Designing an antibody against a bacterial cold-shock protein

The target is a bacterial cold-shock protein with this sequence: MPTGTVKWFNPEKGYGAINPDDGSAEVFVHHTSISASGFRNLDEGQAVEYDVTDGPKGPQAENVTSA

The starting binder is an antibody Fv: VH: QVQLQESGPGLVKPSETLSLTCTVSGGSINIRNSGSGWIRQPPGKGLEWIGSIFHTGKTLYNPSLKSRVTISVDTSKNQFSLKMNSMTAADTAVYYCARHIFEVDDEEKTFTGYRFDYWGQGTLVTVSS VL: QSALTQPPSVSGAPGQRVAISCTGSSANIEYLDNVHWYQQLPRTAPKLLIYGDSKRPSGVPDRFSGSQSGTSASLVITGLQPEDEADYFCQSEDFPEDALVFGTGTKVTVL

Predicted structure:
Amino acid sequence: MPTGTVKWFNPEKGYGAINPDDGSAEVFVHHTSISASGFRNLDEGQAVEYDVTDGPKGPQAENVTSA
Amino acid sequence: QVQLQESGPGLVKPSETLSLTCTVSGGSINIRNSGSGWIRQPPGKGLEWIGSIFHTGKTLYNPSLKSRVTISVDTSKNQFSLKMNSMTAADTAVYYCARHIFEVDDEEKTFTGYRFDYWGQGTLVTVSS
Amino acid sequence: QSALTQPPSVSGAPGQRVAISCTGSSANIEYLDNVHWYQQLPRTAPKLLIYGDSKRPSGVPDRFSGSQSGTSASLVITGLQPEDEADYFCQSEDFPEDALVFGTGTKVTVL
């Protein structure tokens, strides 16, 4: 299960970027991919667990949860 | 200055396959954060995105057309292509090729989204028996 | 495929202000961020006019401005001129579908 740290998340736009722990390329995250009950937001520096898919912008996260 | 030019037949018979090529000059189609797309416009009507091939190699298509569309790229010729099967009169349109690009701004914490910054002049494709 | 809804036409006299709305469908509203606008003069290809909701490419006059709030975006033309008579399209992305989506188009008529 890939893990990383939230580089930034823009709550007004509903998207952000994750720095993978293994040093691989930055991963895009959209708020609809956050697996949380209630508020779908991430904090800068938050540790996360996620799946990775190939997106048009490059790597893209799915099923994002707090690690 | 980047320029795009569509080429291919202007007339296609019903049920046949449309094949168009877009030639890019004044720059490479293999640019980071970019994609190469096809858009069509029926006479007197709006714009419809057909599909794109992105710098990552991923292809994405308009869901309503996906079953009959293939987009490909030939980087050695700086060209990308559209094939659309099973053409009907409803597919009569001006077909545009276009480049799209997005930007990441880590300071503002935003993406600009994909925008079509360069367009070909368009080529009319008529589907008629 | 979902489309972004625009009024079919708007009109104004020279010097006036016109506004064009761009609205996501209530059944398919996934996002309406990073809205782009294109101007299409008669018998020509579309040209990028506004991107990222409100940014103007080099060469676009400042009488063109864009804004976005919630599921709606707007293009405003102030100081309307005869050469502004054209079709205008908004465009955005459908993130869940990974699709690029154009608006239905608005014809601007200068009276």
């Amino acid at each position: 299960m890939p893990t990383g740290t939230v580089k930034w998340f823009n709550p007004e736009k509903g998207y952000g970027a994750i720095n993978p722990d293994d040093g691989s390329a930055e991963v895009f995250v959209h708020h609809t991919s956050i697996s949380a009950s209630g508020f779908r937001n991430l904090d800068e520096g938050q540790a996360v667990e996620y799946d990775v898919t190939d997106g048009p912008k490059g790597p893209q996260a799915e099923n994002v949860t707090s690690a | 200055q980047v320029q795009l030019q569509e080429s291919g037949p202007g007339l296609v018979k019903p049920s046949e396959t449309l094949s168009l090529t877009c030639t890019v000059s004044g720059g490479s189609i293999n640019i980071r954060n970019s994609g190469s797309g096809w858009i069509r416009q029926p006479p007197g009507k709006g714009l419809e995105w057909i599909g794109s091939i992105f710098h990552t190699g991923k292809t994405l298509y308009n869901p309503s057309l996906k079953s009959r569309v293939t987009i490909s790229v030939d980087t050695s010729k700086n060209q990308f292509s559209l094939k659309m099967n099973s053409m009907t009169a409803a597919d009569t349109a001006v077909y545009y090729c276009a480049r799209h690009i997005f930007e990441v701004d880590d300071e503002e914490k935003t993406f600009t989204g994909y925008r079509f910054d360069y367009w070909g002049q368009g080529t009319l494709v008529t589907v008629s028996s | 495929q979902s489309a972004l809804t625009q009024p079919p036409s708007v009109s104004g006299a020279p010097g006036q202000r016109v506004a064009i709305s761009c609205t996501g469908s209530s059944a398919n509203i996934e996002y309406l961020d990073n809205v782009h606008w294109y101007q299409q003069l008669p018998r020509t290809a579309p040209k990028l006019l506004i991107y990222g909701d409100s940014k103007r490419p080099s060469g676009v006059p400042d009488r063109f401005s864009g804004s976005q709030s919630g599921t709606s975006a707007s293009l405003v033309i102030t100081g309307l001129q005869p050469e502004d008579e054209a079709d205008y399209f908004c465009q955005s992305e459908d993130f869940p579908e990974d699709a690029l989506v154009f608006g239905t188009g608005t014809k601007v008529t200068v009276l």

The site spans target strands carrying the aromatic Trp8, Tyr15, Phe28 and His30, and nearby loops carrying Lys13, Pro56 and Lys57. Heavy-chain Phe111 lies against the first three aromatics, while heavy-chain Tyr114 meets target Pro56 and Lys57. Numbering runs sequentially along each chain. All structures are computer models, and their effects on binding are predicted rather than measured.

1. What do heavy-chain F102L, D106N and T110E do in CDR-H3? They are predicted to be severely damaging. No reliable pose emerges, so the new contacts are unknown. Originally, heavy-chain Phe102 touches target Lys57, Thr110 grazes the surface, and Asp106 forms a salt bridge with target Lys7 and a hydrogen bond with Trp8. Neutral asparagine cannot keep that bridge, which may contribute.

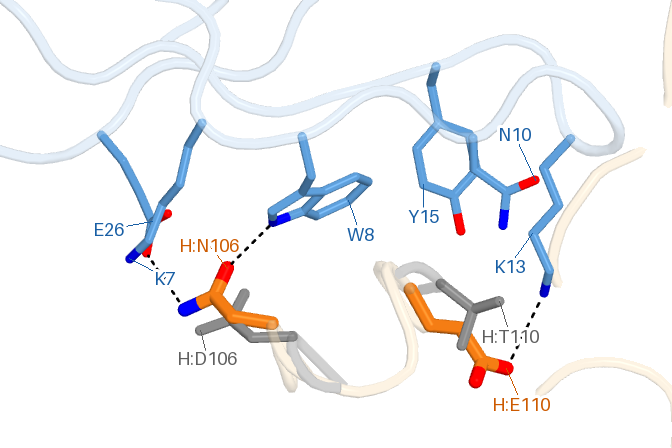
Heavy-chain D106N and T110E near target Lys7, Trp8 and Lys13, with old side chains gray, new ones orange and target residues blue. Each close-up shows one of several predicted models, with close polar atoms joined by dashes; the text counts only contacts that most of the models share.

2. How does heavy-chain F102Y fare with light-chain F95R and D98N in CDR-L3? This mutant is expected to help and becomes the best design so far. Heavy-chain Tyr102 extends its packing from target Lys57 to Gly58 and Pro59. Light-chain Arg95 keeps the contacts with target Phe28 and His30, and Asn98 turns a glancing contact with target Gln60 into a hydrogen bond. The pose also shifts, rearranging CDR-H2 contacts, so no single mutation can take the credit.

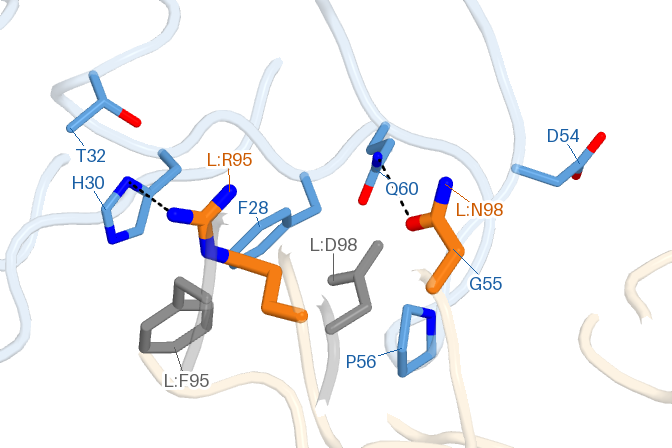
Light-chain F95R and D98N near target Phe28, His30 and Gln60.

3. What follows from heavy-chain K58R in CDR-H2 and light-chain Y31K in CDR-L1? The pair is predicted to boost binding and is carried forward. Heavy-chain Lys58 only rests against target Asp54, whereas arginine adds a salt bridge, perhaps through its longer reach. Light-chain Lys31 hydrogen-bonds to the backbone of target Glu12, where tyrosine had no stable contact. Either could supply the gain.

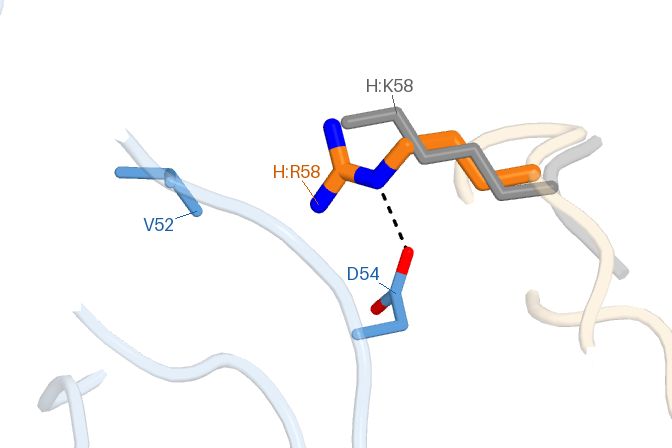
Heavy-chain K58R beside target Val52 and Asp54.

4. What happens with heavy-chain R32V in CDR-H1 and K109S in CDR-H3? Predicted binding falls sharply, and the mutant cannot be placed reliably. In the best design so far, heavy-chain Arg32 touches target Ala25, and Lys109 lies along target Trp8 and Asn10. Serine could keep the backbone hydrogen bond to Asn10, but both replacements may be too short to preserve the packing.

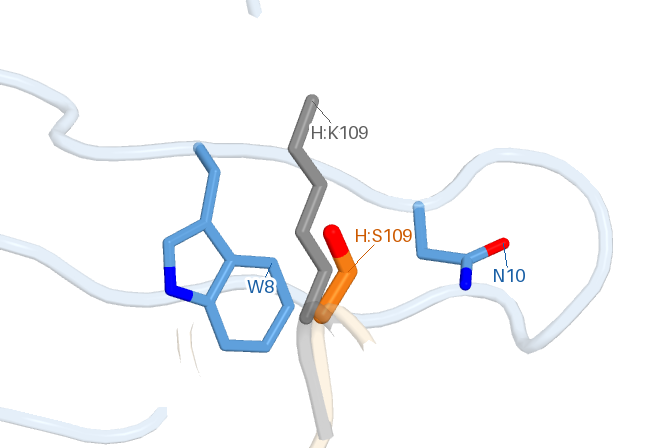
Heavy-chain K109S beside target Trp8 and Asn10.

5. How do heavy-chain R32I, Y102E and T110W perform? They are expected to hurt badly, leaving the pose uncertain. Heavy-chain Arg32 is again removed from target Ala25, and the ring that covers target Lys57 through Pro59 is gone. Tryptophan also adds bulk where threonine merely skims the surface. Lost packing and crowding are both plausible causes.

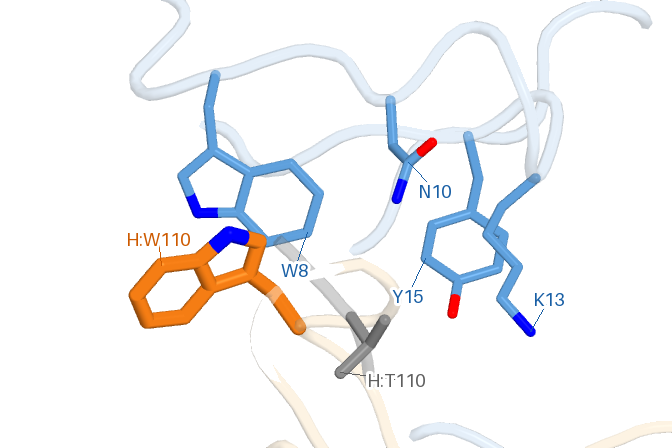
Heavy-chain T110W, overlaid on the earlier design's pose, near target Trp8, Asn10, Lys13 and Tyr15.

6. What comes of heavy-chain F54R in CDR-H2 with light-chain N34V in CDR-L1? They are predicted to be tolerated, with no clear gain, and are not kept. Heavy-chain position 54 trades contact with target Asp54 for Pro59, and light-chain Val34 loses faint contacts with target Tyr15 and Lys57. Heavy-chain Arg58 gains a hydrogen bond to the target Val52 backbone, while light-chain Asn98 loses its bond to target Gln60. These changes may cancel out.

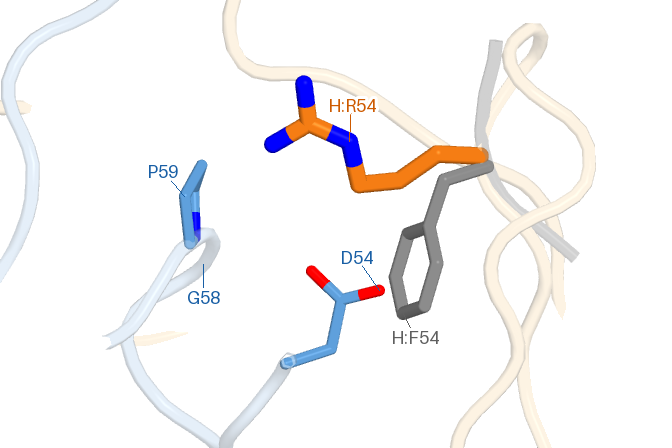
Heavy-chain F54R near target Asp54, Gly58 and Pro59.

7. What is the effect of light-chain D33W and N34R in CDR-L1, with A99F in CDR-L3? The set is predicted to diminish binding greatly and yields no dependable pose. Light-chain Asp33 had formed salt bridges with target Lys13 and Lys57. Removing it and adding arginine next door probably suits these lysines poorly. Phenylalanine might also crowd target Pro56, which alanine only brushed.

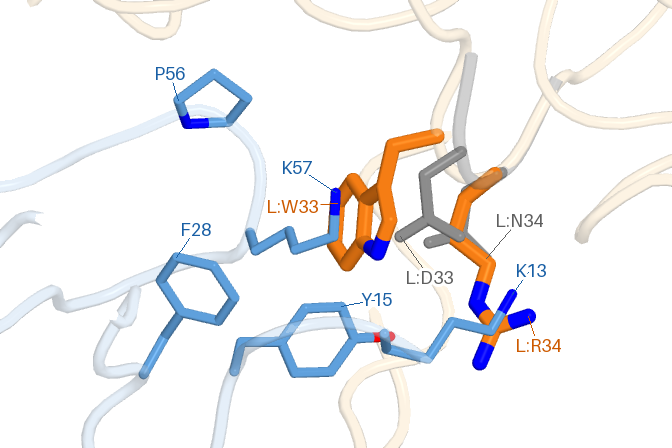
Light-chain D33W and N34R, overlaid on the earlier pose, near target Lys13, Tyr15 and Lys57.

8. Where do heavy-chain R58I, D106Y and T110E lead? They lead to a large predicted loss. Heavy-chain Ile58 still touches target Asp54, and Tyr106 touches target Lys7 and Trp8, but both salt bridges and the hydrogen bond to Trp8 disappear. Heavy-chain Glu110 gains a bridge to target Lys13, which apparently cannot compensate.

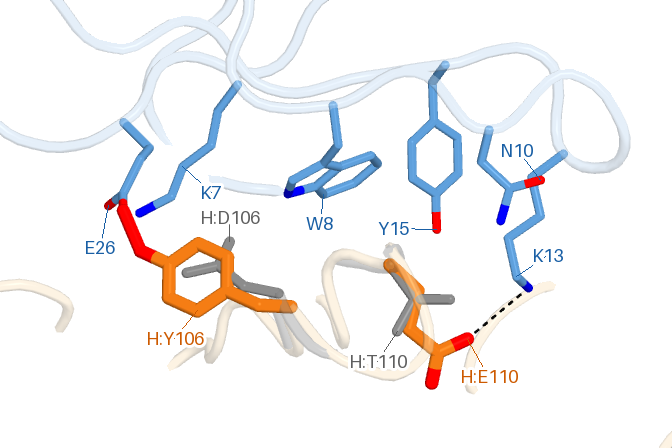
Heavy-chain D106Y and T110E near target Lys7, Trp8 and Lys13.

9. What about heavy-chain R58S and K109Y with light-chain N98D? This mutant is expected to hurt severely, and its placement is unresolved. Serine cannot form a salt bridge with target Asp54, and tyrosine replaces a flexible chain beside target Trp8 with a rigid ring. Light-chain Asn98 had hydrogen-bonded to target Gln60 and the Asp54 backbone. Aspartate lacks its donor group and brings negative charge near an acid.

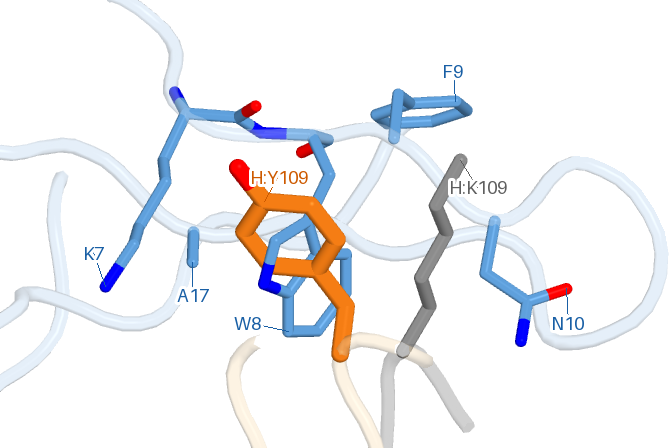
Heavy-chain K109Y, overlaid on the earlier pose, near target Trp8 and Asn10.

10. How does heavy-chain D106Y combine with light-chain R95Y? The pair is predicted to be very damaging. Heavy-chain Tyr106 replaces the like-charge approach to target Glu26 with a hydrogen bond, but gives up the Lys7 salt bridge and Trp8 hydrogen bond. Light-chain Tyr95 keeps target His30, adds Phe28 and hydrogen-bonds to Ser33. The lost interactions may matter more than these additions.

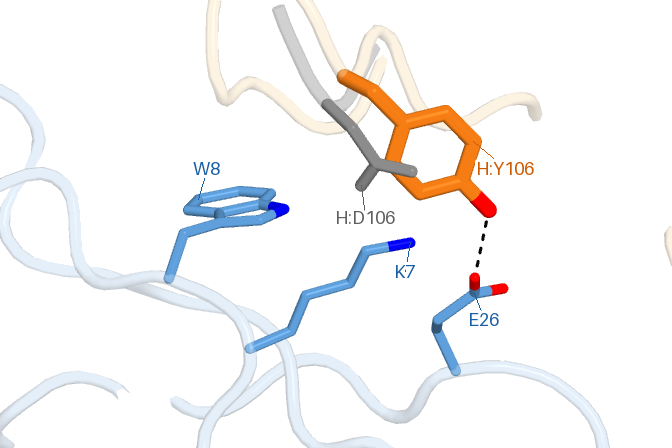
Heavy-chain D106Y among target Lys7, Trp8 and Glu26.

11. What results from heavy-chain F54L and L60R in CDR-H2, plus T110F? Binding is predicted to diminish steeply. Heavy-chain Leu54 stays against target Asp54, Arg60 goes from touching target Gly55 to bonding with its backbone and touching Asp54, and Phe110 meets target Lys13. Light-chain Asn98 loses its hydrogen bond to target Gln60, but so does the tolerated sixth mutant. The contacts do not explain a drop this large.

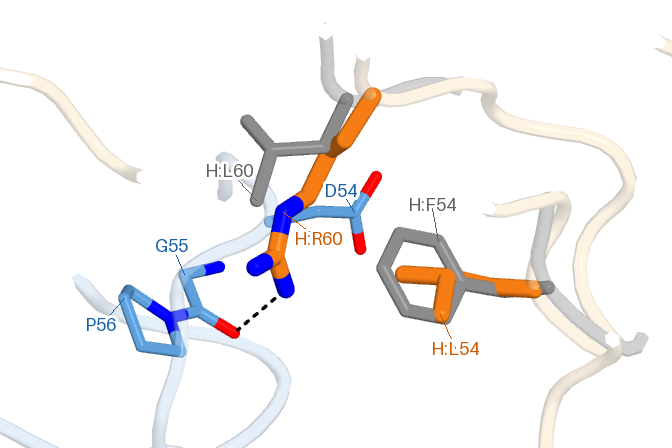
Heavy-chain L60R and F54L beside target Asp54, Gly55 and Pro56.

12. How do heavy-chain R32E and D106I work with light-chain D33E? They are expected to hurt greatly, and no trustworthy pose is found. The charge reverses beside target Ala25, and isoleucine can make neither polar interaction with target Lys7 and Trp8. Light-chain Glu33 retains the charge that paired with target Lys13 and Lys57, though its extra length could alter the fit.

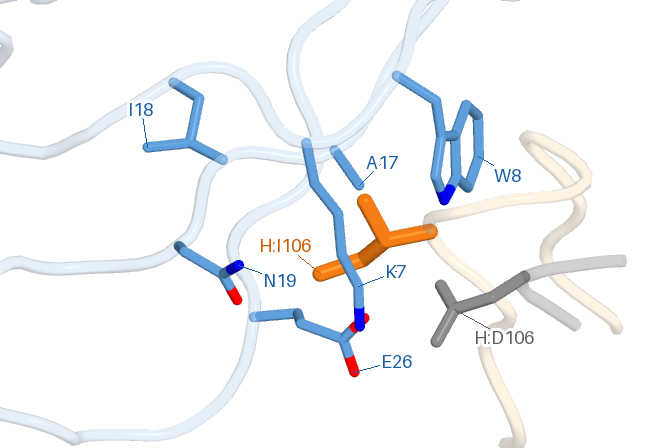
Heavy-chain D106I, overlaid on the earlier pose, near target Lys7, Trp8 and Glu26.

13. What do heavy-chain V104T and T110S in CDR-H3 bring with light-chain R95F? The prediction is that they diminish binding. Heavy-chain Thr104 keeps valine's contact with target Glu26, adds Trp8 and hydrogen-bonds to Lys7, while Ser110 bonds to target Tyr15. Light-chain Phe95 spreads from target His30 to Phe28, Pro56 and Gln60. However, heavy-chain Tyr102 leaves target Lys57, and Tyr114 loses its backbone hydrogen bond with target Pro56. A looser hold on that loop may outweigh the gains.

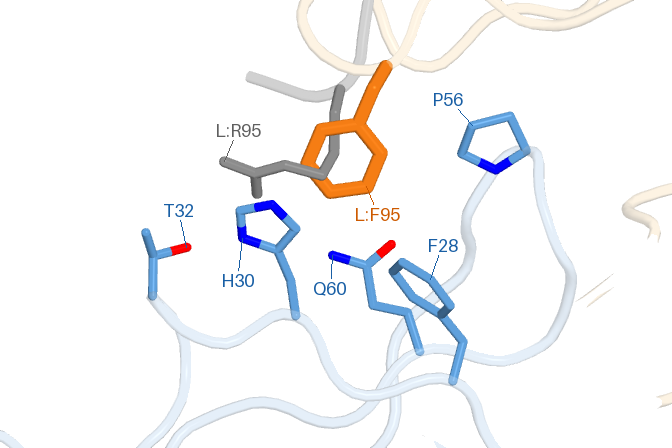
Light-chain R95F near target Phe28, His30, Pro56 and Gln60.

14. How does heavy-chain R58K fare alongside light-chain R95H and N98L? This combination is predicted to be damaging. Heavy-chain Lys58 loses the salt bridge to target Asp54, and light-chain Leu98 exchanges two hydrogen bonds for packing on target Pro56. Light-chain His95 adds target Phe28 and bonds to Gln60, and heavy-chain Thr56 bonds to target Asp54, but these seem insufficient substitutes.

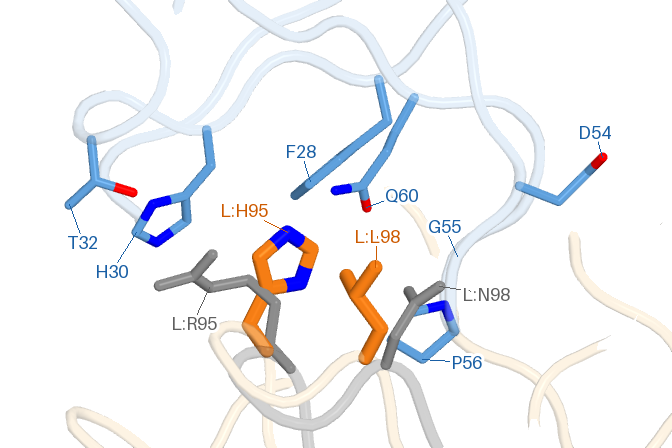
Light-chain R95H and N98L near target His30, Asp54, Pro56 and Gln60.

15. What happens with heavy-chain T110S and light-chain N98F and L100Y, both in CDR-L3? A large loss of binding is expected. Heavy-chain Ser110 touches target Lys13, and light-chain Tyr100 meets target Pro56 as leucine did. Light-chain Phe98 lies against target Pro56 and Gln60, but its ring cannot reproduce asparagine's hydrogen bonds, a likely part of the cost.

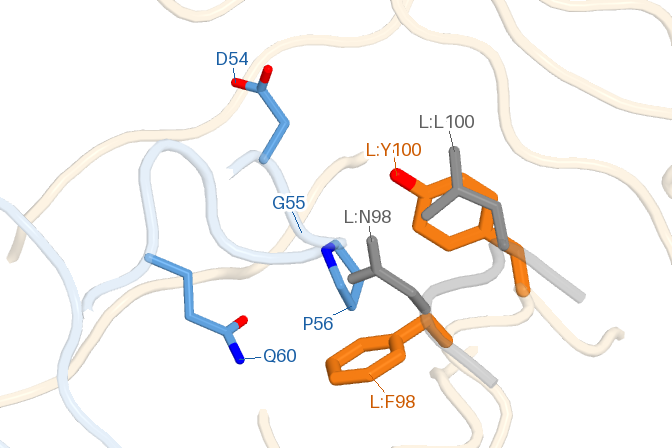
Light-chain N98F and L100Y near target Asp54, Pro56 and Gln60.

16. What follows from heavy-chain Y102E and E108Y in CDR-H3 with light-chain E93Y in CDR-L3? They are predicted to be highly damaging, with no convincing pose. Heavy-chain Glu108 only grazed target Asn10, but the other two positions flank target Lys57. Losing both the heavy-chain Tyr102 ring and the light-chain Glu93 salt bridge may undo the hold on that lysine.

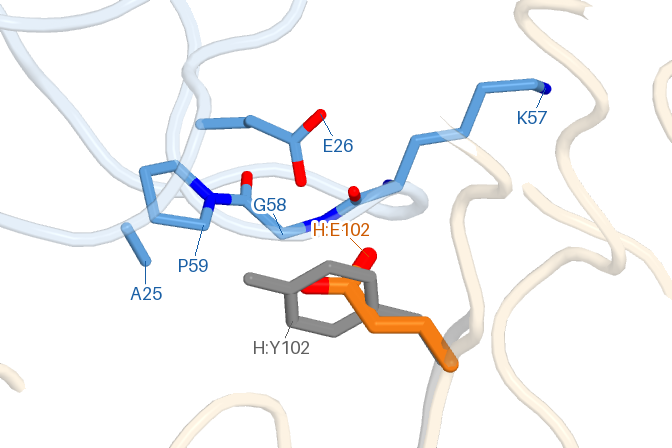
Heavy-chain Y102E, overlaid on the earlier pose, near target Lys57, Gly58 and Pro59.

17. What do heavy-chain N30S in CDR-H1 and D117E in CDR-H3 do with light-chain N34D? The set is predicted to be advantageous and becomes the best design so far. Neither heavy-chain position has a stable target contact before or after. Light-chain Asp34 turns a faint contact with target Lys57 into a salt bridge, while neighboring Asp33 releases that lysine and keeps target Lys13. Giving each lysine its own aspartate may help, though the mutation is not tested alone.

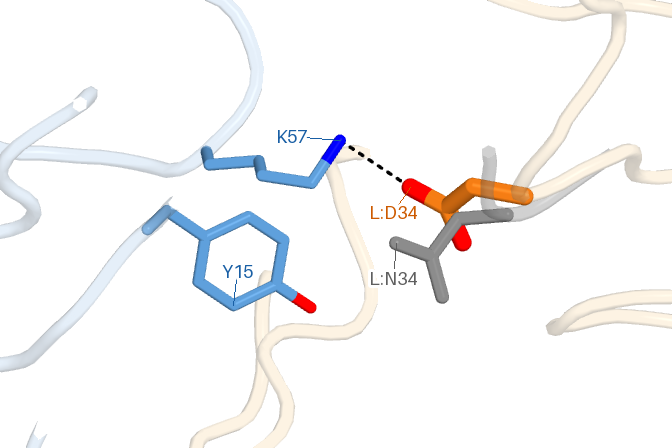
Light-chain N34D beside target Tyr15 and Lys57.

The best design overall carries heavy-chain N30S, K58R, F102Y and D117E, and light-chain Y31K, N34D, F95R and D98N. It has a confidently modelled interface and is predicted to bind far better than the starting antibody.

Its sequence is: VH: QVQLQESGPGLVKPSETLSLTCTVSGGSISIRNSGSGWIRQPPGKGLEWIGSIFHTGRTLYNPSLKSRVTISVDTSKNQFSLKMNSMTAADTAVYYCARHIYEVDDEEKTFTGYRFEYWGQGTLVTVSS VL: QSALTQPPSVSGAPGQRVAISCTGSSANIEKLDDVHWYQQLPRTAPKLLIYGDSKRPSGVPDRFSGSQSGTSASLVITGLQPEDEADYFCQSEDRPENALVFGTGTKVTVL

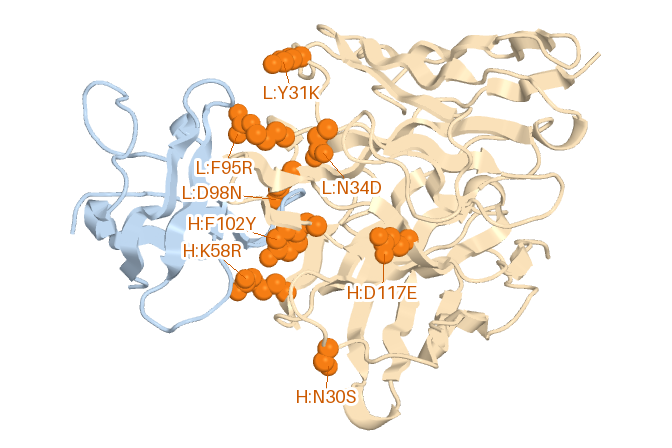
The final complex, with the target pale blue, the antibody pale orange and side chains that differ from the start as orange spheres.

What does this target want from a binder? The predictions favor aromatic packing surrounded by matched charges, although every mutant changes several positions, so individual roles are inferred. Heavy-chain Phe111 covers the target's aromatic patch, and Tyr102 and Tyr114 hold the loop from target Pro56 to Pro59. Acidic side chains suit the target's lysines: heavy-chain Asp106 for Lys7, light-chain Asp33 for Lys13, and light-chain Asp34 and Glu93 for Lys57.

The predictions also favor heavy-chain Arg58 opposite target Asp54, a hydrogen-bonding amide at light-chain position 98, and light-chain Arg95 against target His30. Long, basic side chains appear preferred at heavy-chain positions 32 and 109. They argue against exchanging established salt bridges or hydrogen bonds for hydrophobic bulk, and against replacing heavy-chain Thr110 to gain contacts, since every mutant that changes it is predicted to bind less well.